Designing a nanobody against the nucleoid-associated protein HLUCCA01_10190

The target was the nucleoid-associated protein HLUCCA01_10190 from the Bacteroidota/Chlorobiota group, possibly a single domain of it. Proteins of this class typically bind bacterial DNA. In this chapter, structures and binding effects alike are computational inferences, not laboratory observations.

Target sequence: MADMFGKVQEMQRKMEETKQQLGELEVSAEVGGGMVRVTATGNRELRSIKIDKDVIDPSDPEMLEDLIVAGVNKALAEADQVGKEKMAEITKGMIPGGGIPGMDLSKFGL

The modelled site combined helical residues (K14, Q21, L22, E78, Q81, E85, K86, E89), strand residues (E26, V27, S28, E30, R37) and L25 in a loop. It was rich in acidic side chains, with a few basic ones and small nonpolar patches at L22, L25 and V27.

The binder was a nanobody, numbered sequentially along the chain.

Starting nanobody sequence: EVQLVESGGGVVQPGGSLRLSCVASRIDFSLDAVAWYRQTPGNQRDWLATIDSEGSAIYADSVKGRFTVSRDNAKNTVYLQMNSLRPEDTALYYCRDSSNNYWGQGTLVTVSS

In the starting model, framework residues held the helical side: W47 packed on the target's E85 and K86, and D61 formed salt bridges with K14 and K86. CDR1 lay near V27 and R37, CDR2 near L25 and E26, and CDR3 near S28 and E78.

1. The first variant combined the mutations T50W, D52S and A57V in CDR2 with S99G in CDR3. In the parent sequence, T50 packed on the target's L25, D52 packed on L25 and E26 and hydrogen-bonded to the backbone of E26, A57 only grazed L25, and S99 hydrogen-bonded to S28. Computed binding went down sharply, and the model no longer placed the binder with confidence, so no new contacts could be read. Glycine has no side chain with which to replace the serine's hydrogen bonds, which may have contributed, but the four effects cannot be separated. The parent sequence stayed unchanged.

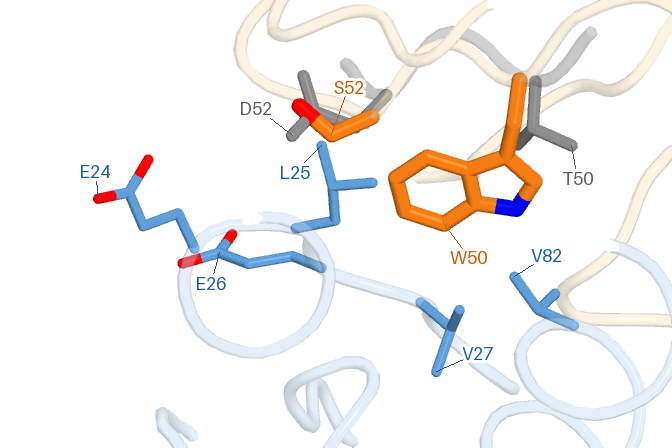
Close-up of T50W and D52S near the target's L25, E26, V27 and V82, with the old side chains gray, the new ones orange and the target's residues blue. The close-ups each come from a single predicted structure, whose polar contacts are dashed; the text goes by what most predictions agree on, which may be fewer bonds.

2. The next variant carried one CDR3 mutation, S98K. S98 had packed on the target's E78 and hydrogen-bonded to it. The change was predicted to be strongly deleterious, with no reliable placement of the variant. Charge alone does not explain this, since a lysine beside glutamate would be expected to find a partner. The serine was retained.

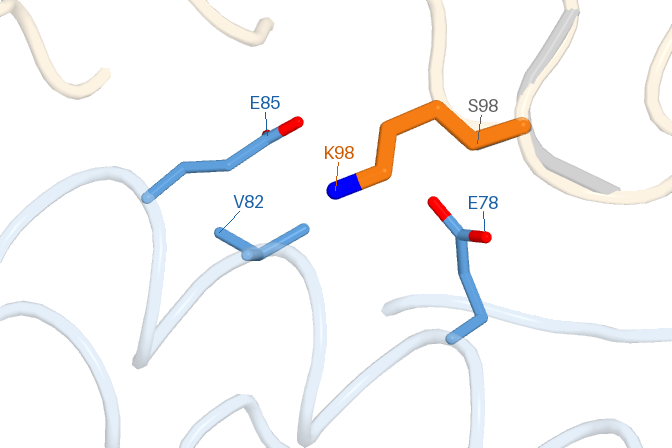
Close-up of S98K, laid onto the parent's pose, with the target's E78, V82 and E85.

3. Four mutations were then made together: L31Y in CDR1, and T50M, D52K and A57V in CDR2. L31 had packed on the target's R37 and hydrogen-bonded to it through its own backbone; T50 and D52 had met L25, D52 also engaging E26; A57 had touched L25 only lightly. The modelled interface deteriorated severely, without a dependable pose. L31Y placed an aromatic ring near R37 and D52K reversed a charge, but neither could be blamed on its own. None of the four was kept.

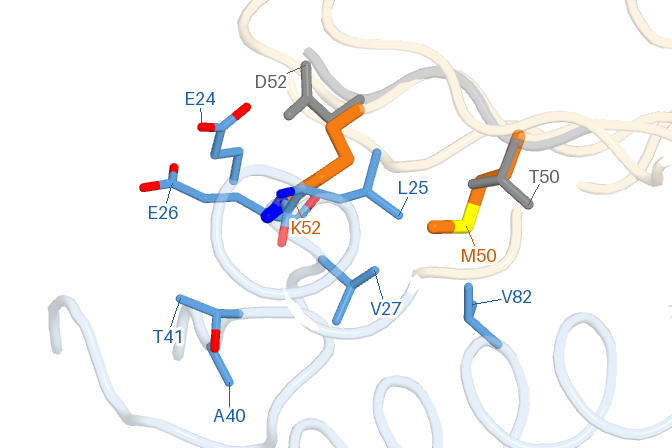
Close-up of T50M and D52K, laid onto the parent's pose, with the target's L25, E26, V27 and V82.

4. A single CDR1 mutation, A33L, followed. A33 had packed its small side chain on the target's V27. Computed binding went up, and A33L was carried into the parent sequence. L33 still packed on V27, and the likely benefit was its larger nonpolar surface. Contacts also shifted elsewhere: D46 gained a salt bridge with K92, T50 moved its packing from L25 to V82, and S99 hydrogen-bonded to E78. In exchange, L31 lost its backbone hydrogen bond to R37, and D32 lost its salt bridge with the same residue.

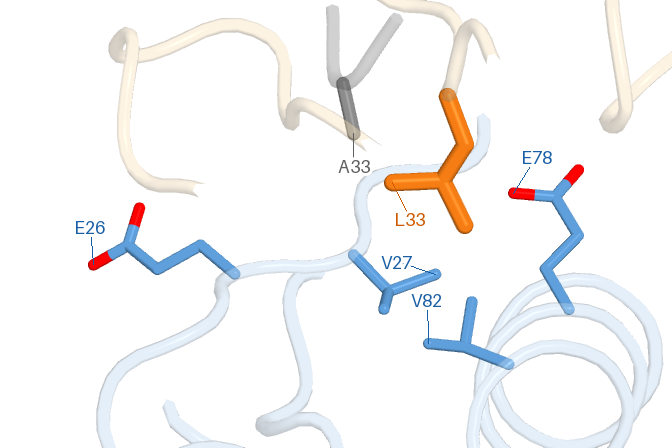
Close-up of A33L with the target's E26, V27, E78 and V82.

5. With L33 in the parent sequence, the following variant joined L33F to three CDR2 mutations, E54D, S56E and Y59I. L33 packed on the target's V27, E54 sat near the like-charged E26, S56 skimmed E24 and L25, and Y59 hydrogen-bonded to K86 through its backbone. The combination was predicted to be highly deleterious, and its pose was not trustworthy. S56E would have brought another negative charge towards E24, one possible cost among several. The parent sequence was left as it was.

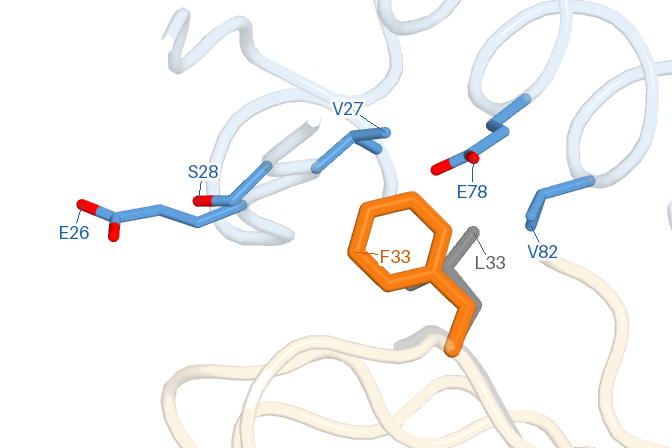
Close-up of L33F, laid onto the parent's pose, with the target's V27, S28, E78 and V82.

6. E54R was tested alone in CDR2. E54 had faced the target's E26, negative against negative. Computed binding nevertheless fell steeply, and the model gave no dependable arrangement. An arginine near E26 should have been electrostatically favorable, so the known contacts do not account for the loss. E54 remained.

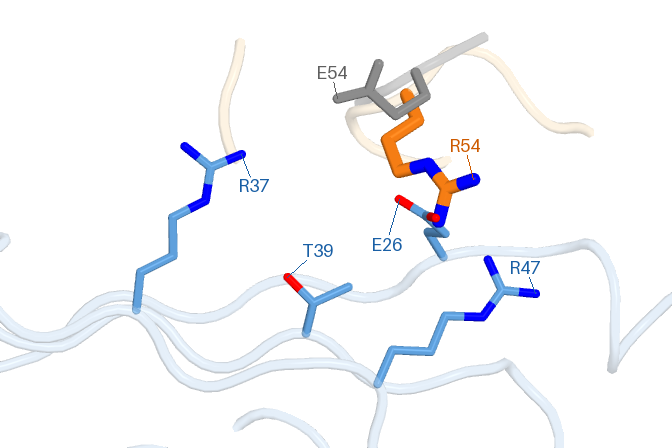
Close-up of E54R, laid onto the parent's pose, with the target's E26, R37, T39 and R47.

7. Another single CDR2 mutation, T50V, replaced a threonine that packed on the target's V82. The modelled interface worsened greatly, and confidence in the pose was lost. Valine is close to threonine in size and less polar, so packing against V82 offers no obvious reason for the drop. T50 was retained.

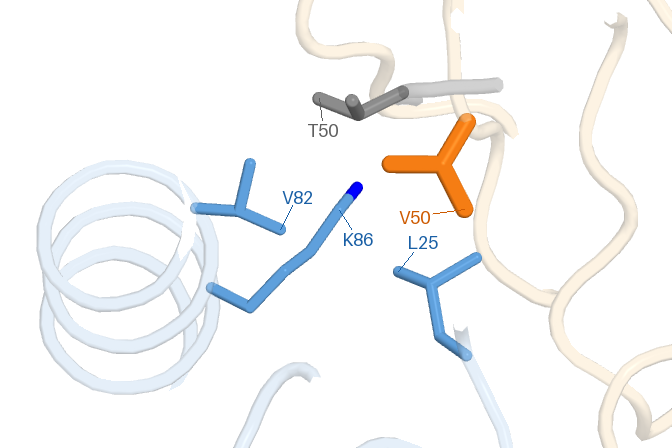
Close-up of T50V with the target's L25, V82 and K86.

8. S56R was next, also alone. S56 in CDR2 had made only marginal contact with the target's E24 and L25. It was predicted to be markedly deleterious, again without a secure pose. A long, charged side chain may have suited the nonpolar surface of L25 poorly, even with E24 nearby. The mutation was not carried forward.

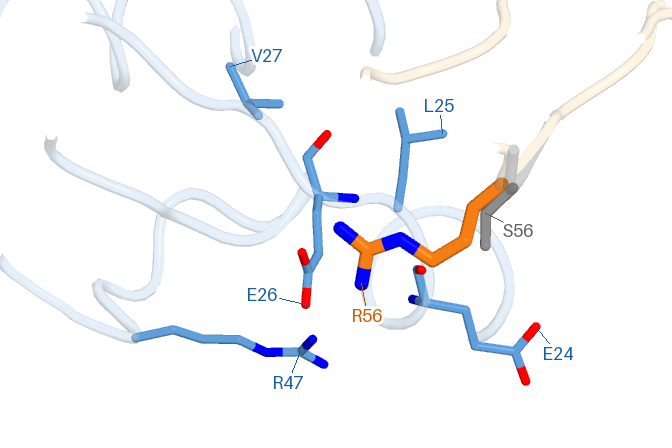
Close-up of S56R, laid onto the parent's pose, with the target's E24, L25, E26 and R47.

9. This variant brought together L33K in CDR1 and S53A, A57K and Y59S in CDR2. L33 packed on the target's V27, S53 had no steady contact, A57 lay at the edge of L25, and Y59 hydrogen-bonded to K86 through its backbone. Computed binding dropped heavily, and the complex was not confidently modelled. Exchanging a nonpolar side chain for a charged one against V27 was a plausible contributor, though the other three changes were not isolated from it. All four were discarded.

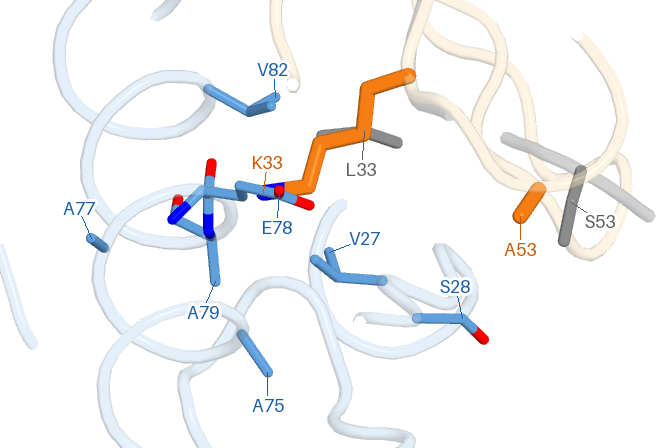
Close-up of L33K and S53A, laid onto the parent's pose, with the target's V27, S28, E78 and V82.

10. L31I made a conservative change in CDR1, where L31 now came only lightly against the target's S28, E30 and R37. Even so, the outcome was predicted to be far worse than the parent, with an uncertain pose. Leucine and isoleucine are both nonpolar and equal in size, so these slight contacts do not explain the size of the effect. L31 was kept.

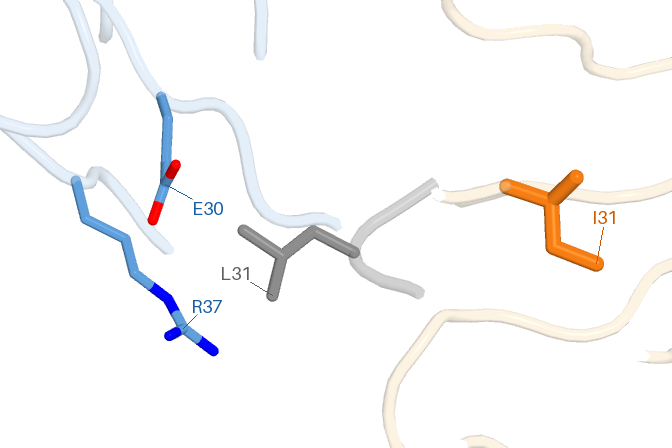
Close-up of L31I, laid onto the parent's pose, with the target's E30 and R37.

11. L31V and L33I in CDR1 were combined with S53G in CDR2 and N100Y in CDR3. L31 lay loosely by the target's S28, E30 and R37, L33 packed on V27, S53 lacked a steady partner, and N100 approached K74 without firm contact. The modelled interface deteriorated badly, and no pose could be relied on. L33I preserved nonpolar character near V27, so polarity there does not explain the result, and the four effects remain entangled. The parent sequence did not change.

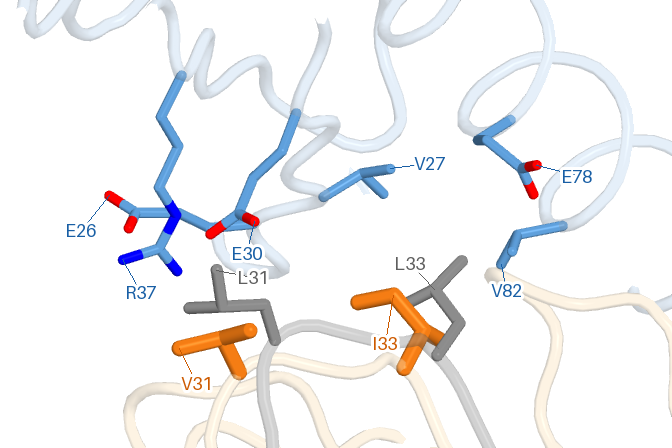
Close-up of L31V and L33I with the target's V27, E30, R37 and V82.

12. The next combination was L31N, T50V, D52W and S99Y. L31 made loose contacts around the target's R37, T50 packed on V82, D52 packed on L25 and E26 while hydrogen-bonding to the backbone of E26, and S99 hydrogen-bonded to E78. Computed binding went down by a wide margin, with no confident placement. D52W removed the carboxylate that had served E26, a likely but unisolated loss. None of these mutations was adopted.

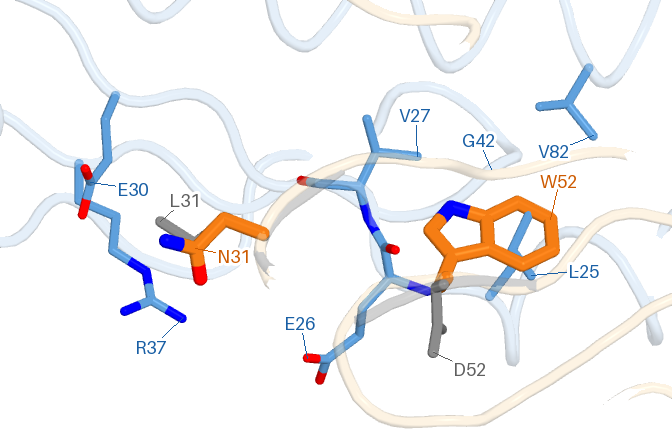
Close-up of L31N and D52W, laid onto the parent's pose, with the target's L25, E26, E30 and R37.

13. S99D altered a single CDR3 residue, the serine hydrogen-bonded to the target's E78. It was predicted to be severely deleterious, and the pose became unreliable. The probable reason was repulsion, because the mutation set one acidic side chain near another. S99 stayed in place.

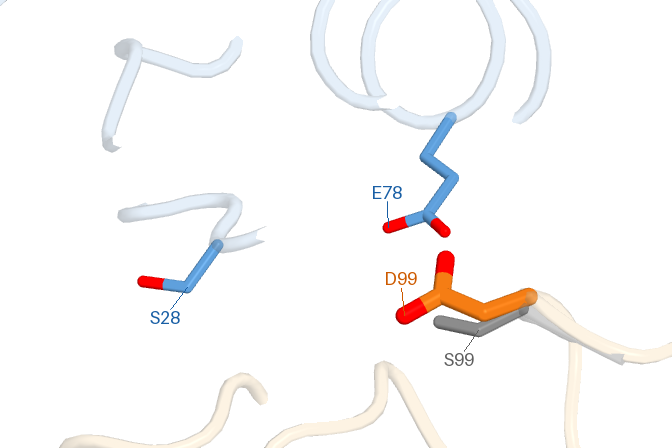
Close-up of S99D, laid onto the parent's pose, with the target's S28 and E78.

14. L33P replaced the CDR1 leucine that packed on the target's V27. Computed binding declined drastically, and the binder could not be placed with confidence. Proline restricts the backbone and offers less nonpolar surface than leucine, either of which could have disturbed this contact. L33 was preserved.

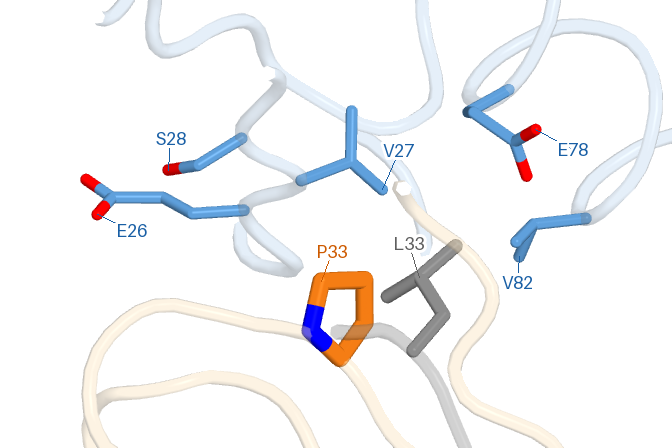
Close-up of L33P with the target's V27, S28, E78 and V82.

15. S99G returned to CDR3, this time alone, removing the side chain that hydrogen-bonded to the target's E78. The change was predicted to be beneficial, and S99G entered the parent sequence alongside A33L. G99 came only loosely near K74 and E78. The visible contacts do not explain the gain, since a hydrogen bond disappeared and none was recorded in its place.

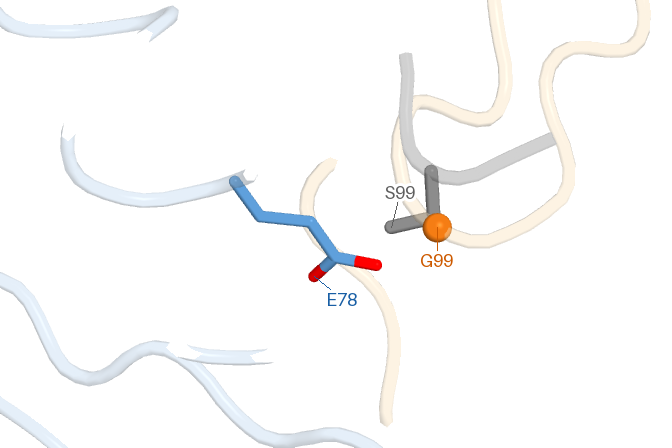
Close-up of S99G with the target's E78.

16. The last variant united E54R and S56V in CDR2 with S98K and G99S in CDR3, the latter restoring the original serine. E54 had stood near the like-charged E26 of the target, S56 had brushed E24 and L25, S98 had only skimmed E78, and G99 had lain loosely by K74 and E78. The modelled interface improved, and all four mutations were carried forward. R54 now formed a salt bridge with E26, packed on it and hydrogen-bonded to the backbone of E24; V56 packed on E24 and L25; K98 formed a salt bridge with E85; and S99 hydrogen-bonded to E78. I58 lost its packing on L25. Better charge pairing with the acidic surface probably helped, but the share of each mutation is unknown.

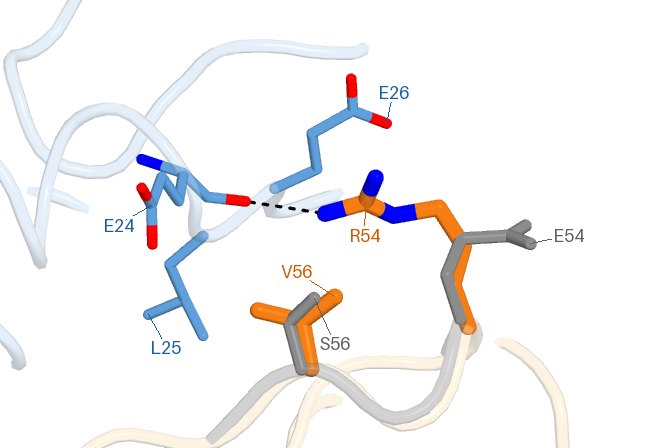
Close-up of E54R and S56V with the target's E24, L25 and E26.

This last variant was the best overall, and its computed binding was far better than that of the starting nanobody. It differed from the start by A33L, E54R, S56V and S98K, with S99 back to its original identity. Confidence in its predicted interface was moderate.

Final nanobody sequence: EVQLVESGGGVVQPGGSLRLSCVASRIDFSLDLVAWYRQTPGNQRDWLATIDSRGVAIYADSVKGRFTVSRDNAKNTVYLQMNSLRPEDTALYYCRDKSNNYWGQGTLVTVSS

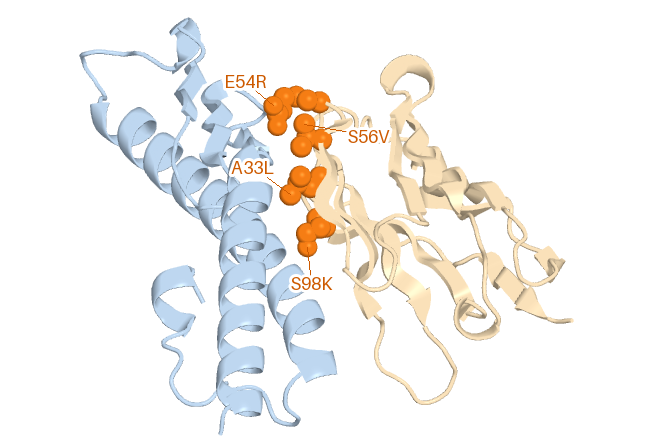
The whole final complex, with the target pale blue, the binder pale orange and the side chains that differ from the start shown as orange spheres.

What the predictions favored was a binder that matched the target's acidic surface while keeping nonpolar side chains for its small greasy patches. At position 33, leucine against V27 was the clearest single gain; proline failed alone, while phenylalanine, lysine and isoleucine failed only in mixed variants. Position 31 favored leucine near R37, as even isoleucine was disfavored.

In CDR2, D52 was best left as an acid that hydrogen-bonds to the backbone of E26, although its replacements were never tested singly. T50 was also best kept, for reasons the contacts do not show. Arginine at 54 and valine at 56 suited E26 and L25 in the final combination, yet E54R alone had failed, so its value seemed to depend on context. Arginine at 56 was disfavored.

In CDR3, lysine at 98 likewise failed alone but paired with E85 in the final design. Position 99 favored a small residue, serine or glycine, and aspartate near E78 was to be avoided. The framework contributed too: W47 packed on E85, K86 and E89, D46 paired with K92, and D61 paired with K14 and K86. These unmutated positions are sensible ones to preserve, though their importance was not tested.